# An antibody Fv against an Oncorhynchus UPAR/Ly6 domain-containing protein

The Fv covered a face of β-strands on its target, a UPAR/Ly6 domain-containing protein from Oncorhynchus, along with a neighboring helix and several loops. This surface mixed aromatic and aliphatic side chains with arginines.

Target sequence: VFVFCTGFLLFTVDCCGLRCNLCIGNGCRNTVETCRIDHDTCATVIFKYPLPISYFKRCMKMSAYMLLGSNKDIDAYCCTTNQCN

Starting design: VH: QVQLQESGPGLVKPSETLSLTCTVSGGLILIIYYAWGWIRQPPGKGLEWIGSIDVSLDSYYNPSLKSRVTISVDTSKNQFSLKMNSMTAADTAVYYCARQREIYSDYDPDGIVSYFQYWGQGTLVTVSS VL: QSALTQPPSVSGAPGQRVAISCTGSSANIDDDYVIHWYQQLPRTAPKLLIYGASNRSSGVPDRFSGSQSGTSASLVITGLQPEDEADYFCQSSDSFTRIPVFGTGTKVTVL

Computed backbone of the complex, before any changes:
Amino acid sequence: VFVFCTGFLLFTVDCCGLRCNLCIGNGCRNTVETCRIDHDTCATVIFKYPLPISYFKRCMKMSAYMLLGSNKDIDAYCCTTNQCN
Amino acid sequence: QVQLQESGPGLVKPSETLSLTCTVSGGLILIIYYAWGWIRQPPGKGLEWIGSIDVSLDSYYNPSLKSRVTISVDTSKNQFSLKMNSMTAADTAVYYCARQREIYSDYDPDGIVSYFQYWGQGTLVTVSS
Amino acid sequence: QSALTQPPSVSGAPGQRVAISCTGSSANIDDDYVIHWYQQLPRTAPKLLIYGASNRSSGVPDRFSGSQSGTSASLVITGLQPEDEADYFCQSSDSFTRIPVFGTGTKVTVL
């Protein structure tokens, strides 16, 4: 049961595992990565400080997502369906 | 300028756990495009990468050490740490922390160009009974 | 385990040119890798010297140069000076495994 994602708690894990958009840094081109077994969410993480704003999208552990999102200068979003980020 | 400083015990008994901390000053530990790594050097010998932790807090390790190594971050103290279980005399080395520049390929998501930009001064860890 | 192979030592007189090779093992290295170089002065930490095959790190004199072709790279020191006496290590960025691999190291002696 996931409390911190968009409010949907259904895992959709196919035979290849969760797949997330991968994009690191401003101007990045989206690619797709298959998550390792210990990465259970797709995330978008936005660094509001220092300027200019920067971001990444990738597979993450839920615990890592929560730790980053607890920082006042970071906005974090997650979801649990393929390429939802 | 970013500076790194290792701290921890200089002497560890066989079978015990090594715990080292790297304090980062002059820059944020949570910074895009960088990872934070641990490298060791036995006296008179070469360099061996132990592992790194990236900005997404994903840790990755030297396969030969992976079963006994953990790297973590304390964002409130701007520090990252190394724990290494089951130390033996072969683990006697100078341990360095380093800021690692990572460049990702747009065309190959596993294509990372990575090098160690800034290093701490190193701390000698001796494993002896 | 695969390593990057370097000569154990090279030497030269002040003012001379020395070259250090770094050759990859076929077991761990593919055509898509890039070599970086570090200088380690006696009893000090390594310091980044050359990154991305040929780019000098900040503050590195232009008598240091790097090049790369295929699975082999070279660090050249021209105008050798006594303060260049150090250990030099190459390091690859492995496109397959993401594992940084260090070379075996070369001691440069200034005669």

Numbering is sequential along each chain and follows no antibody scheme. Binder residues are marked heavy or light, and unmarked residues belong to the target. All structures were predicted, and every outcome came from comparing computed interfaces rather than from measurement.

In the starting model, CDR-H1 reached Ile24, Ser54 and Tyr55 on the target's strands. CDR-H2 covered Phe47, Phe56 and the helix and formed salt bridges with Arg36 and Arg58, while CDR-H3 touched Ile24 and Arg29. Light Arg98 lay near the like-charged target Arg58.

## Design 1

The mutations were heavy Leu28 to Pro and heavy Ile32 to Leu in CDR-H1, with heavy Tyr107 to Glu and heavy Pro109 to Ser in CDR-H3. Heavy Ile32 had rested on Ile24, Ser54 and Tyr55. Heavy Leu28 had only grazed Pro50, as heavy Tyr107 had Arg29, and heavy Pro109 had brushed Leu22 and Thr31.

Placed in the starting design, these mutations seemed favorable to predicted binding, and all were carried forward. Heavy Leu32 exchanged Ile24 for Phe47 and Phe56, heavy Pro28 met Tyr49, and heavy Ser109 met Leu22. Heavy Ile31 settled on Pro50, while heavy Glu107 made no lasting contact. Better burial of the target's aromatic rings probably helped, though no mutation was isolated.

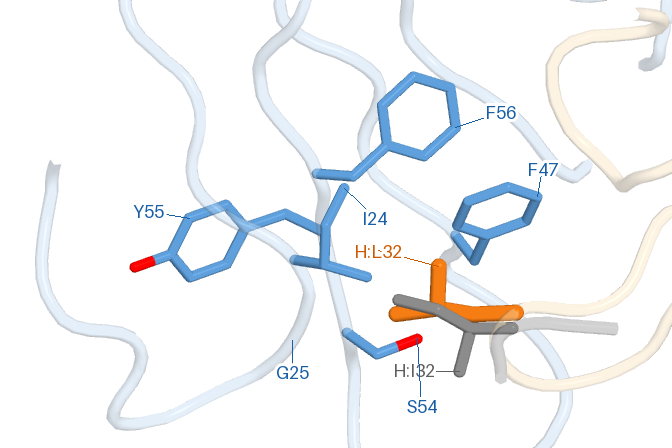
Heavy Ile32 to Leu, with the old side chain gray, the new one orange, and target residues including Ile24, Phe47, Tyr55 and Phe56 blue. The close-ups each come from a single predicted structure, whose polar contacts are dashed; the text counts only contacts that most of the models share.

## Design 2

This design combined heavy Ile31 to Glu, heavy Leu32 to Asn, heavy Ser56 to Ala and heavy Leu57 to Glu. In CDR-H1, heavy Ile31 had touched Pro50, and heavy Leu32 the aromatic patch around Phe47, Tyr55 and Phe56. In CDR-H2, heavy Ser56 had touched Phe56 and Met60, and heavy Leu57 the helix at Ala64, Leu67 and Leu68.

Once these mutations were made, the binder was predicted to grip far more loosely than the best design so far. It could not be placed reliably on the target. Putting polar and charged groups against nonpolar surface was the likely cost.

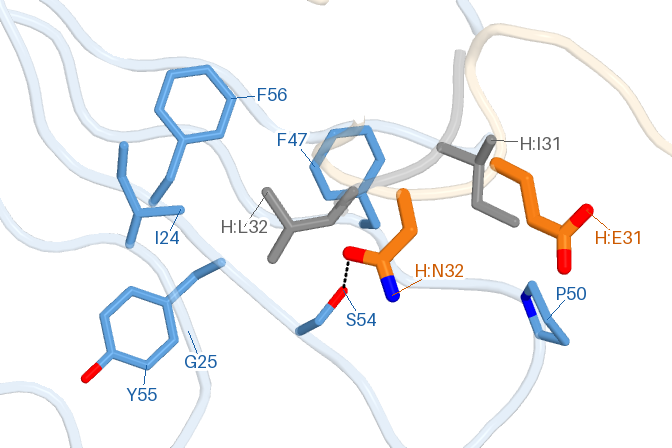
Heavy Leu32 to Asn and heavy Ile31 to Glu beside target Phe47, Pro50 and Phe56.

## Design 3

Heavy Pro28 to Val, heavy Leu32 to Phe, heavy Tyr33 to Phe and heavy Ser56 to Tyr came together. The old residues had touched, respectively, Tyr49, the aromatic patch, Gly25, and Phe56 with Met60. Heavy Tyr33 had also hydrogen-bonded to the Asn26 backbone.

Against the target, this was a predicted regression from the best design so far. Heavy Phe32 added Ile24, and heavy Tyr56 traded Met60 for Arg58. However, heavy Val28 left Tyr49, heavy Phe33 lacked the hydrogen bond, and heavy Val55 came off Phe56. These losses may have outweighed what the larger rings gained.

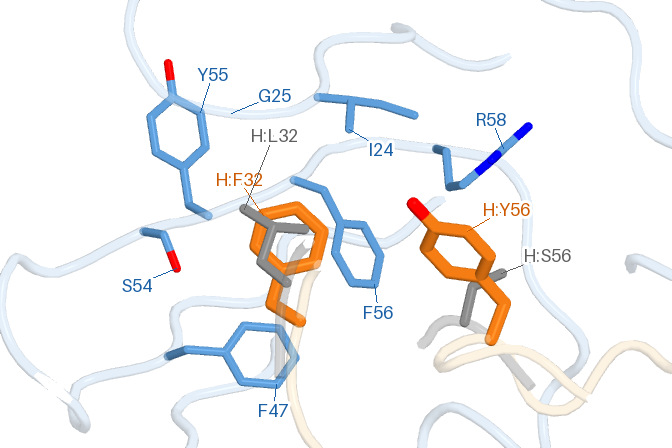
Heavy Leu32 to Phe and heavy Ser56 to Tyr with target Ile24, Phe47, Phe56 and Arg58.

## Design 4

Heavy Ile31 to Phe and heavy Ser109 to Val replaced residues lying against Pro50 and Leu22, respectively.

Predicted binding afterward was weaker than in the best design so far. Heavy Phe31 still reached Pro50, but heavy Val109 had no stable partner. Losing Leu22 may have mattered, as may the bulk of the new ring.

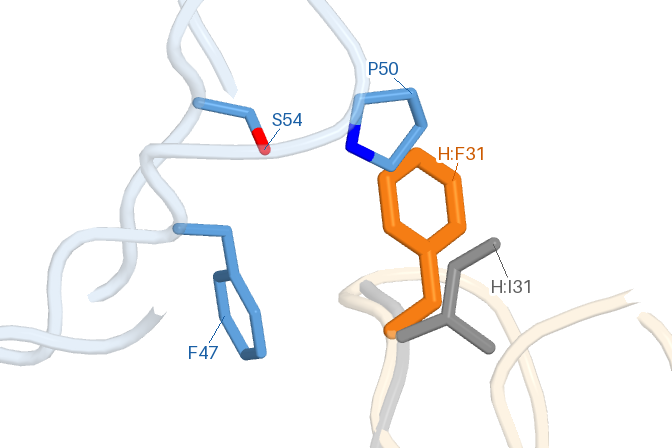
Heavy Ile31 to Phe near target Phe47, Pro50 and Ser54.

## Design 5

Heavy Tyr33 to Val changed the residue at Gly25 and Asn26, and heavy Leu57 to Ile the one on the helix.

This variant's modelled binding fell far short of the best design so far. Heavy Ile57 kept the same helix partners, but heavy Val33 lost the target and heavy Leu32 lost Ser54. Valine was probably too short to reach the loop, and its side chain cannot hydrogen-bond.

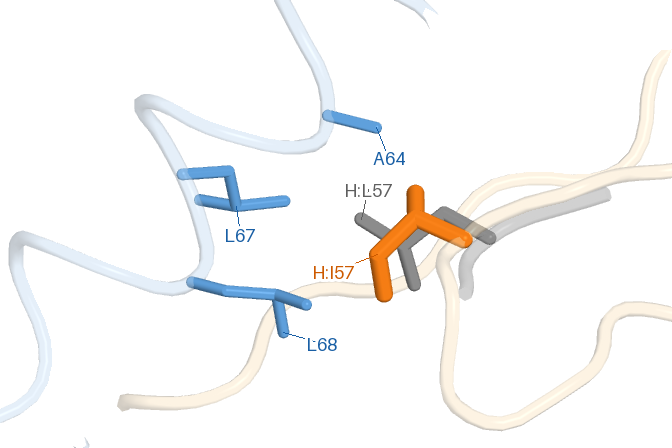
Heavy Leu57 to Ile against target Ala64, Leu67 and Leu68.

## Design 6

Heavy Leu32 to Pro was paired with heavy Ser109 to Arg. The leucine had covered the aromatic patch, and the serine had touched Leu22.

In the best design so far, this pair appeared unfavorable to computed binding. Heavy Pro32 retained only Phe47, heavy Arg109 found no regular partner, and heavy Ile31 left Pro50. Target Arg58 gained a salt bridge from heavy Asp54 and contact with heavy Ser56, apparently too little to offset the lost packing.

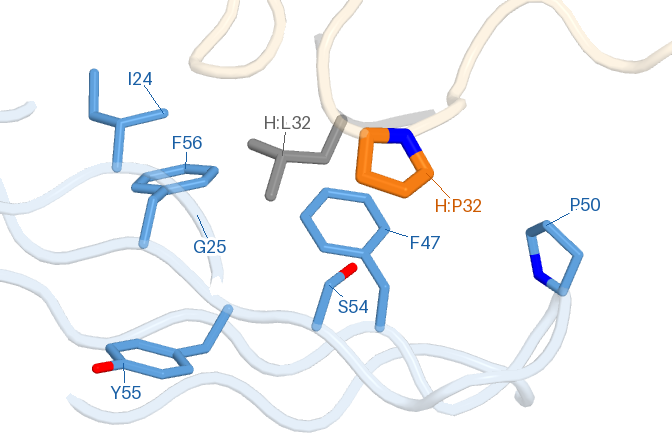
Heavy Leu32 to Pro with target Phe47, Pro50, Tyr55 and Phe56.

## Design 7

The mutations were heavy Leu30 to Ile, heavy Ser56 to His, heavy Asp106 to Tyr and heavy Asp110 to Trp. Heavy Leu30 had touched Leu68 and Ile74, and heavy Ser56 had touched Phe56 and Met60. Heavy Asp106 had formed a salt bridge with Arg29, while heavy Asp110 had grazed Arg58.

With these in place, the binder was expected to hold the target more loosely than the best design so far. Heavy Ile30 added Phe47 and heavy His56 hydrogen-bonded to Arg58, but heavy Tyr106 only brushed Thr31 and heavy Trp110 engaged nothing consistently. Heavy Leu32 lost Ser54 and Tyr55, and heavy Val55 lost Phe56. The missing salt bridge and reduced strand packing were both plausible causes.

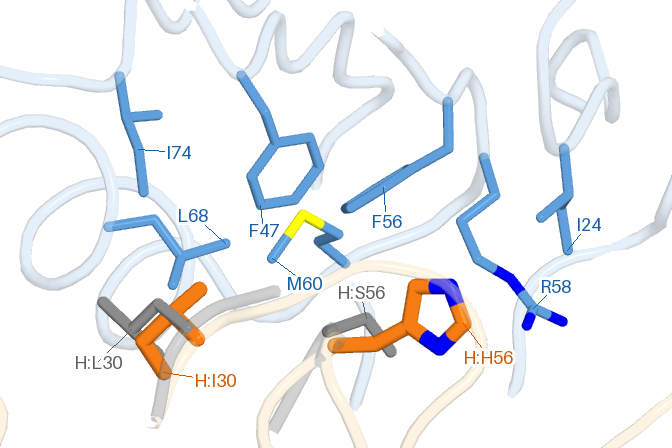
Heavy Ser56 to His and heavy Leu30 to Ile among target Phe47, Phe56, Arg58, Leu68 and Ile74.

## Design 8

Heavy Leu57 to Val shortened the side chain on the helix, and heavy Asp106 to Asn neutralized the partner of Arg29.

The prediction was a step back from the best design so far. Heavy Val57 stayed on the helix, but heavy Asn106 scarcely reached Arg29, suggesting that the charge had been useful. Heavy Ile31 also lost Pro50, and heavy Leu32 lost Ser54 and Tyr55.

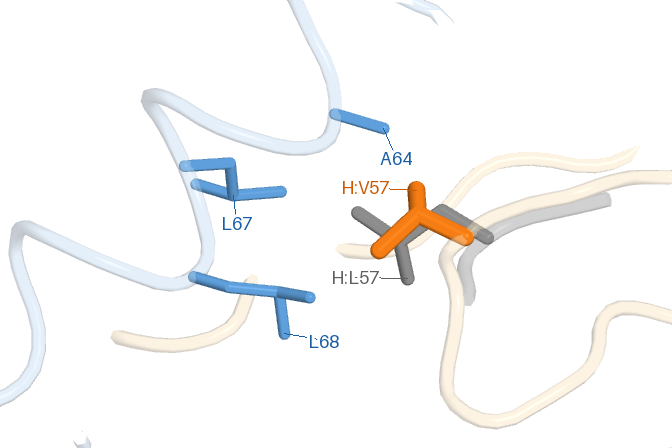
Heavy Leu57 to Val beside target Ala64, Leu67 and Leu68.

## Design 9

Heavy Leu57 to Val, on the helix, came this time with heavy Tyr33 to His, at Gly25 and Asn26.

Computed binding after these mutations was weaker than in the best design so far. The helix contacts persisted, but heavy His33 only skimmed Gly25. Heavy Ile31 lost Pro50, heavy Leu32 lost Ser54, and heavy Ser109 lost Leu22. The shorter ring may have anchored CDR-H1 less well.

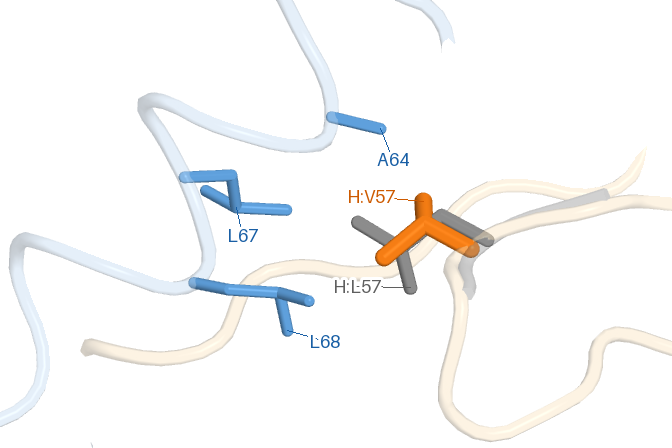
Heavy Leu57 to Val with target residues Ala64, Leu67 and Leu68.

## Design 10

Heavy Ile31 to Phe and heavy Tyr33 to His altered the residues that had touched Pro50 and the Gly25–Asn26 loop, respectively.

In predicted binding, the variant underperformed the best design so far. Heavy Phe31 kept Pro50, while heavy His33 had no persistent contact. Heavy Leu32 again lost Ser54, and heavy Ser109 lost Leu22. Sharing these losses with Design 9 pointed toward the histidine, without isolating it.

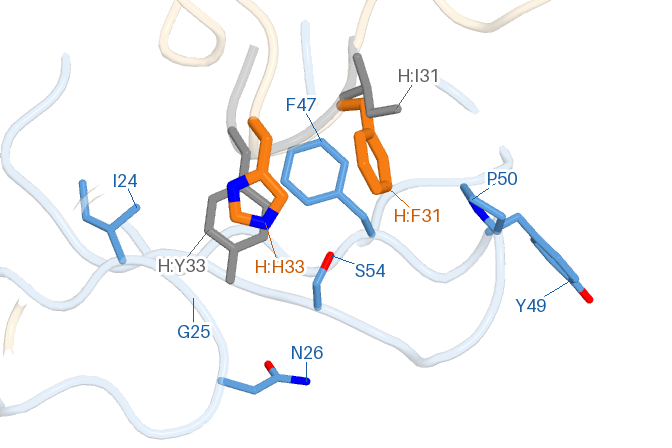
Heavy Ile31 to Phe and heavy Tyr33 to His near target Gly25, Asn26 and Pro50.

## Design 11

Heavy Ser56 to Ala was combined with heavy Gln100 to Glu. The serine had lain against Phe56 and Met60, while the CDR-H3 glutamine had no stable target contact.

Added to the best design so far, the pair seemed favorable to modelled binding, and both were carried forward. Heavy Ala56 kept the same partners, heavy Glu100 gained none, and heavy Leu30 lost Leu68. A methyl group may suit those nonpolar neighbors better than a hydroxyl, but the contacts did not explain the gain. The same alanine had appeared in Design 2, where its companions probably dominated.

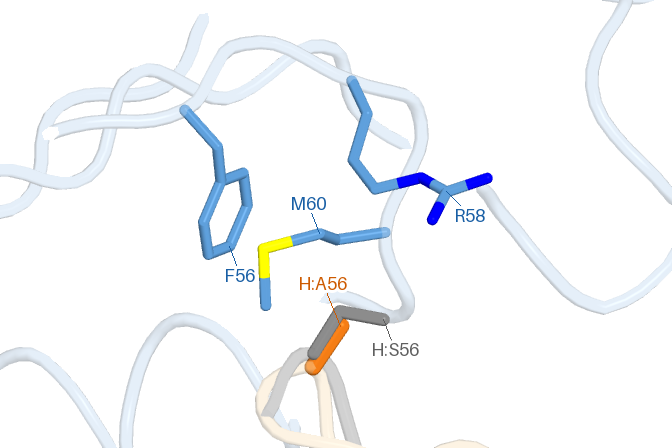
Heavy Ser56 to Ala beside target Phe56, Arg58 and Met60.

## Design 12

This design carried heavy Leu30 to Ile, heavy Ile31 to Phe, heavy Tyr33 to Leu and heavy Tyr60 to Leu. In Design 11, heavy Leu30 had rested on Ile74 and heavy Tyr33 on Gly25. Heavy Ile31 had grazed Phe47 and Pro50, and heavy Tyr60 had grazed Arg36.

Once mutated, the binder had a far looser predicted grip than the best design so far. Its placement was too uncertain to read contacts from. Reshaping so much of CDR-H1 may have spoiled the fit, even with nonpolar replacements.

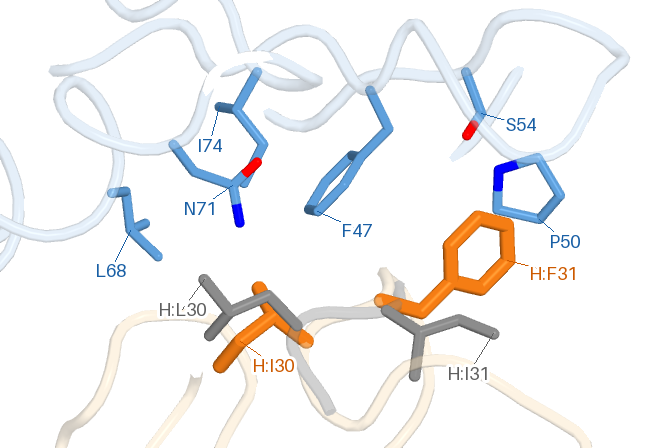
Heavy Leu30 to Ile and heavy Ile31 to Phe with target Phe47, Pro50, Leu68 and Ile74.

## Design 13

Heavy Leu32 to Tyr changed the residue on Phe47, Tyr55 and Phe56, and heavy Tyr60 to Asn the one brushing Arg36.

This was a large computed regression from the best design so far, and no dependable binding geometry emerged. Tyrosine may have been too bulky and polar for the aromatic patch, although losing heavy Tyr60 could also have unsettled CDR-H2.

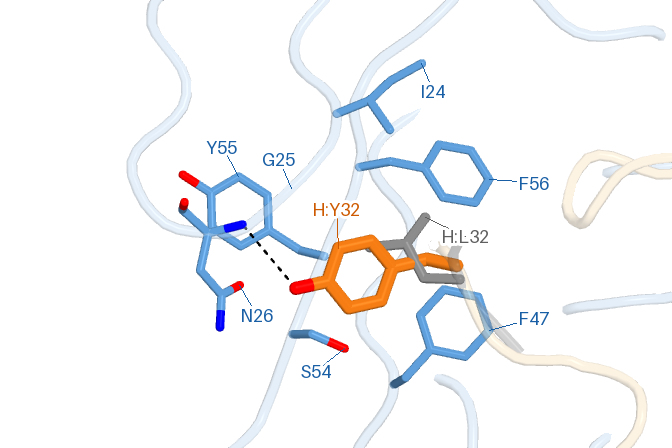
Heavy Leu32 to Tyr near target Phe47, Tyr55 and Phe56.

## Design 14

Heavy Leu30 to Val and heavy Leu57 to Met replaced the leucines on Ile74 and on the helix, respectively.

Binding afterward was predicted to be weaker than in the best design so far. Heavy Val30 touched Phe47 instead of Ile74, and heavy Met57 kept Ala64 and Leu67 but missed Leu68. Heavy Asp58 gained packing against His39. Leucine's shape probably fitted one or both sites better.

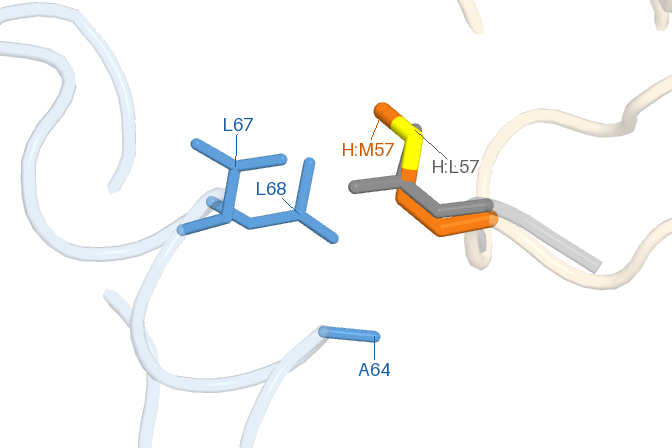
Heavy Leu57 to Met against target Ala64, Leu67 and Leu68.

## Design 15

The mutations were heavy Leu32 to Phe, heavy Tyr33 to Asp, heavy Ala56 to Glu and heavy Tyr60 to Phe. The old residues had touched, in order, the aromatic patch, Gly25, Phe56 with Met60, and, faintly, Arg36.

The variant's expected binding lagged far behind the best design so far, and the modelled complex was unreliable. Burying new carboxylates, which are costly to strip of water, was one possible cause.

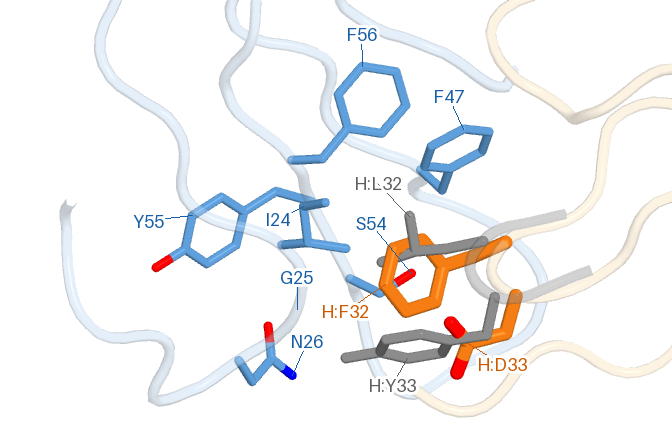
Heavy Leu32 to Phe and heavy Tyr33 to Asp with target Gly25, Asn26, Phe47 and Phe56.

## Design 16

Heavy Leu32 to Glu, on the aromatic patch, accompanied heavy Ser109 to Ala, on Leu22.

Placed in the best design so far, they seemed highly unfavorable to predicted binding. The Fv found no trustworthy position on the target. A charge against the aromatic rings was a likelier cause than the small change to alanine.

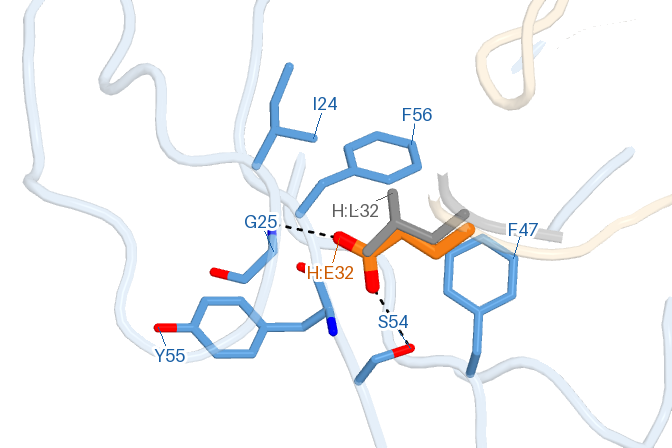
Heavy Leu32 to Glu beside target Phe47, Tyr55 and Phe56.

## Design 17

Heavy Asp108 to Val and heavy Asp110 to His replaced acidic residues in CDR-H3. The former had made no lasting contact, and the latter had sat near Glu33.

Once both were made, the binder was predicted to grip more tightly than the best design so far, and both were kept. Heavy Val108 lightly touched Leu22 and Ile24, while heavy His110 had no regular partner. Heavy Tyr33 regained its hydrogen bond to the Asn26 backbone, and Arg58 gained a salt bridge from heavy Asp54 and packing from heavy Ala56. Relief of repulsion from Glu33 may have let the interface settle, though the valine could also have contributed.

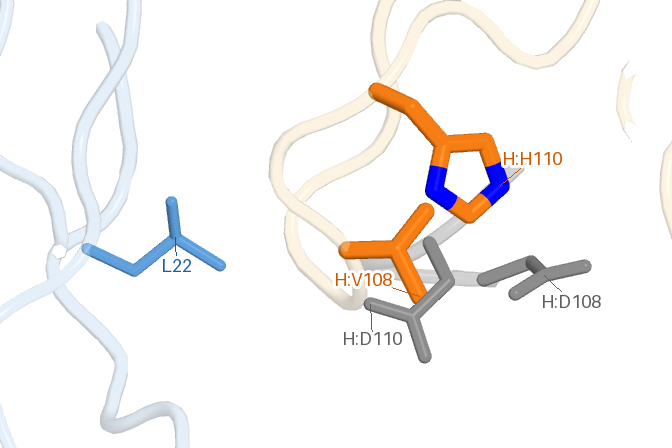
Heavy Asp110 to His and heavy Asp108 to Val near target Leu22, with the old binder laid onto the new pose.

## Design 18

Heavy Ala56 to Met and heavy Val108 to Trp enlarged the residue lying on Arg58 and the one grazing Leu22 and Ile24.

The modelled result was a steep regression from the best design so far. Heavy Met56 reached Phe56, Arg58 and Met60, while heavy Trp108 only brushed Leu22. Heavy Asp54 and heavy Asp58 lost their salt bridges to Arg58, and heavy Val55 lost Phe56. The added bulk probably displaced these neighboring interactions.

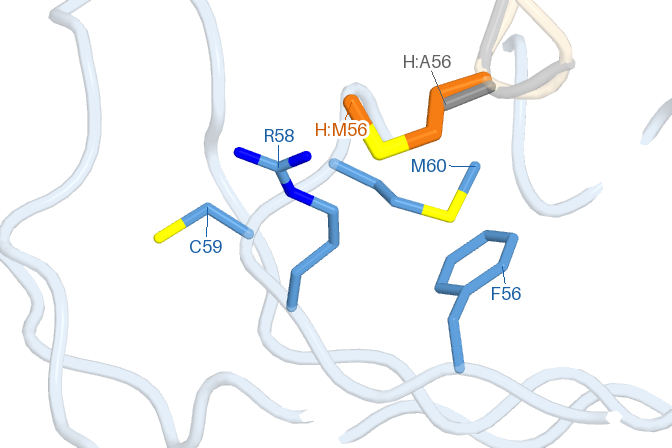
Heavy Ala56 to Met among target Phe56, Arg58 and Met60.

## The overall best and what the target favored

Design 17 was the overall best, with predicted binding far better than the starting design's. It carried the mutations of Designs 1, 11 and 17, all in the heavy chain.

Final design: VH: QVQLQESGPGLVKPSETLSLTCTVSGGPILILYYAWGWIRQPPGKGLEWIGSIDVALDSYYNPSLKSRVTISVDTSKNQFSLKMNSMTAADTAVYYCAREREIYSDEVSHGIVSYFQYWGQGTLVTVSS VL: QSALTQPPSVSGAPGQRVAISCTGSSANIDDDYVIHWYQQLPRTAPKLLIYGASNRSSGVPDRFSGSQSGTSASLVITGLQPEDEADYFCQSSDSFTRIPVFGTGTKVTVL

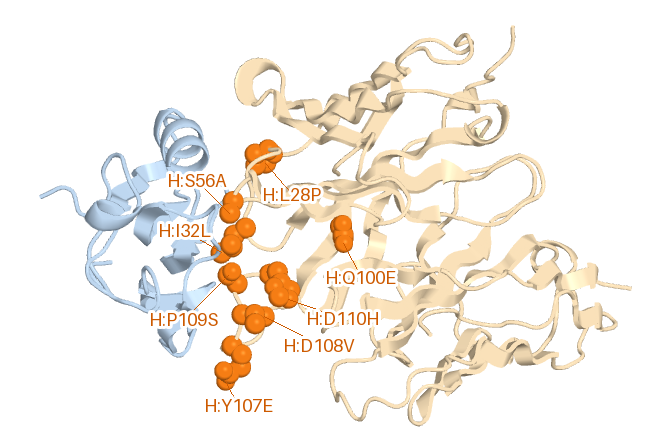
The whole final complex, with the target pale blue, the binder pale orange, and side chains that differ from the start as orange spheres.

Because mutations always came in groups, preferences at single positions remained inferences. The predictions favored aliphatic side chains of the right shape on the target's nonpolar surface: heavy Leu32 and heavy Val55 on Phe47 and Phe56, heavy Leu57 on the helix, and heavy Leu30 on Ile74. Heavy Pro28 and heavy Ile31 covered the Tyr49–Pro50 loop, and heavy Tyr104 covered Ile24. Heavy Tyr33 offered both the reach to Gly25 and a hydrogen bond to the Asn26 backbone.

Around this core, the predictions favored acids facing the target's arginines, with heavy Asp54 at Arg58, heavy Asp58 at Arg36 and Arg58, and heavy Asp106 at Arg29. They also favored a small residue at heavy position 56 and no acid at heavy positions 108 and 110, between which heavy Ser109 hydrogen-bonded to Glu33 in the final model.

The changes to avoid, by the same predictions, were polar, charged, aromatic or proline residues at heavy position 32, bulk at heavy position 56, and loss of the charge on heavy Asp106. Every design that replaced heavy Leu30, heavy Ile31, heavy Tyr33, heavy Leu57 or heavy Tyr60 was predicted to bind worse, even when the replacement was chemically similar.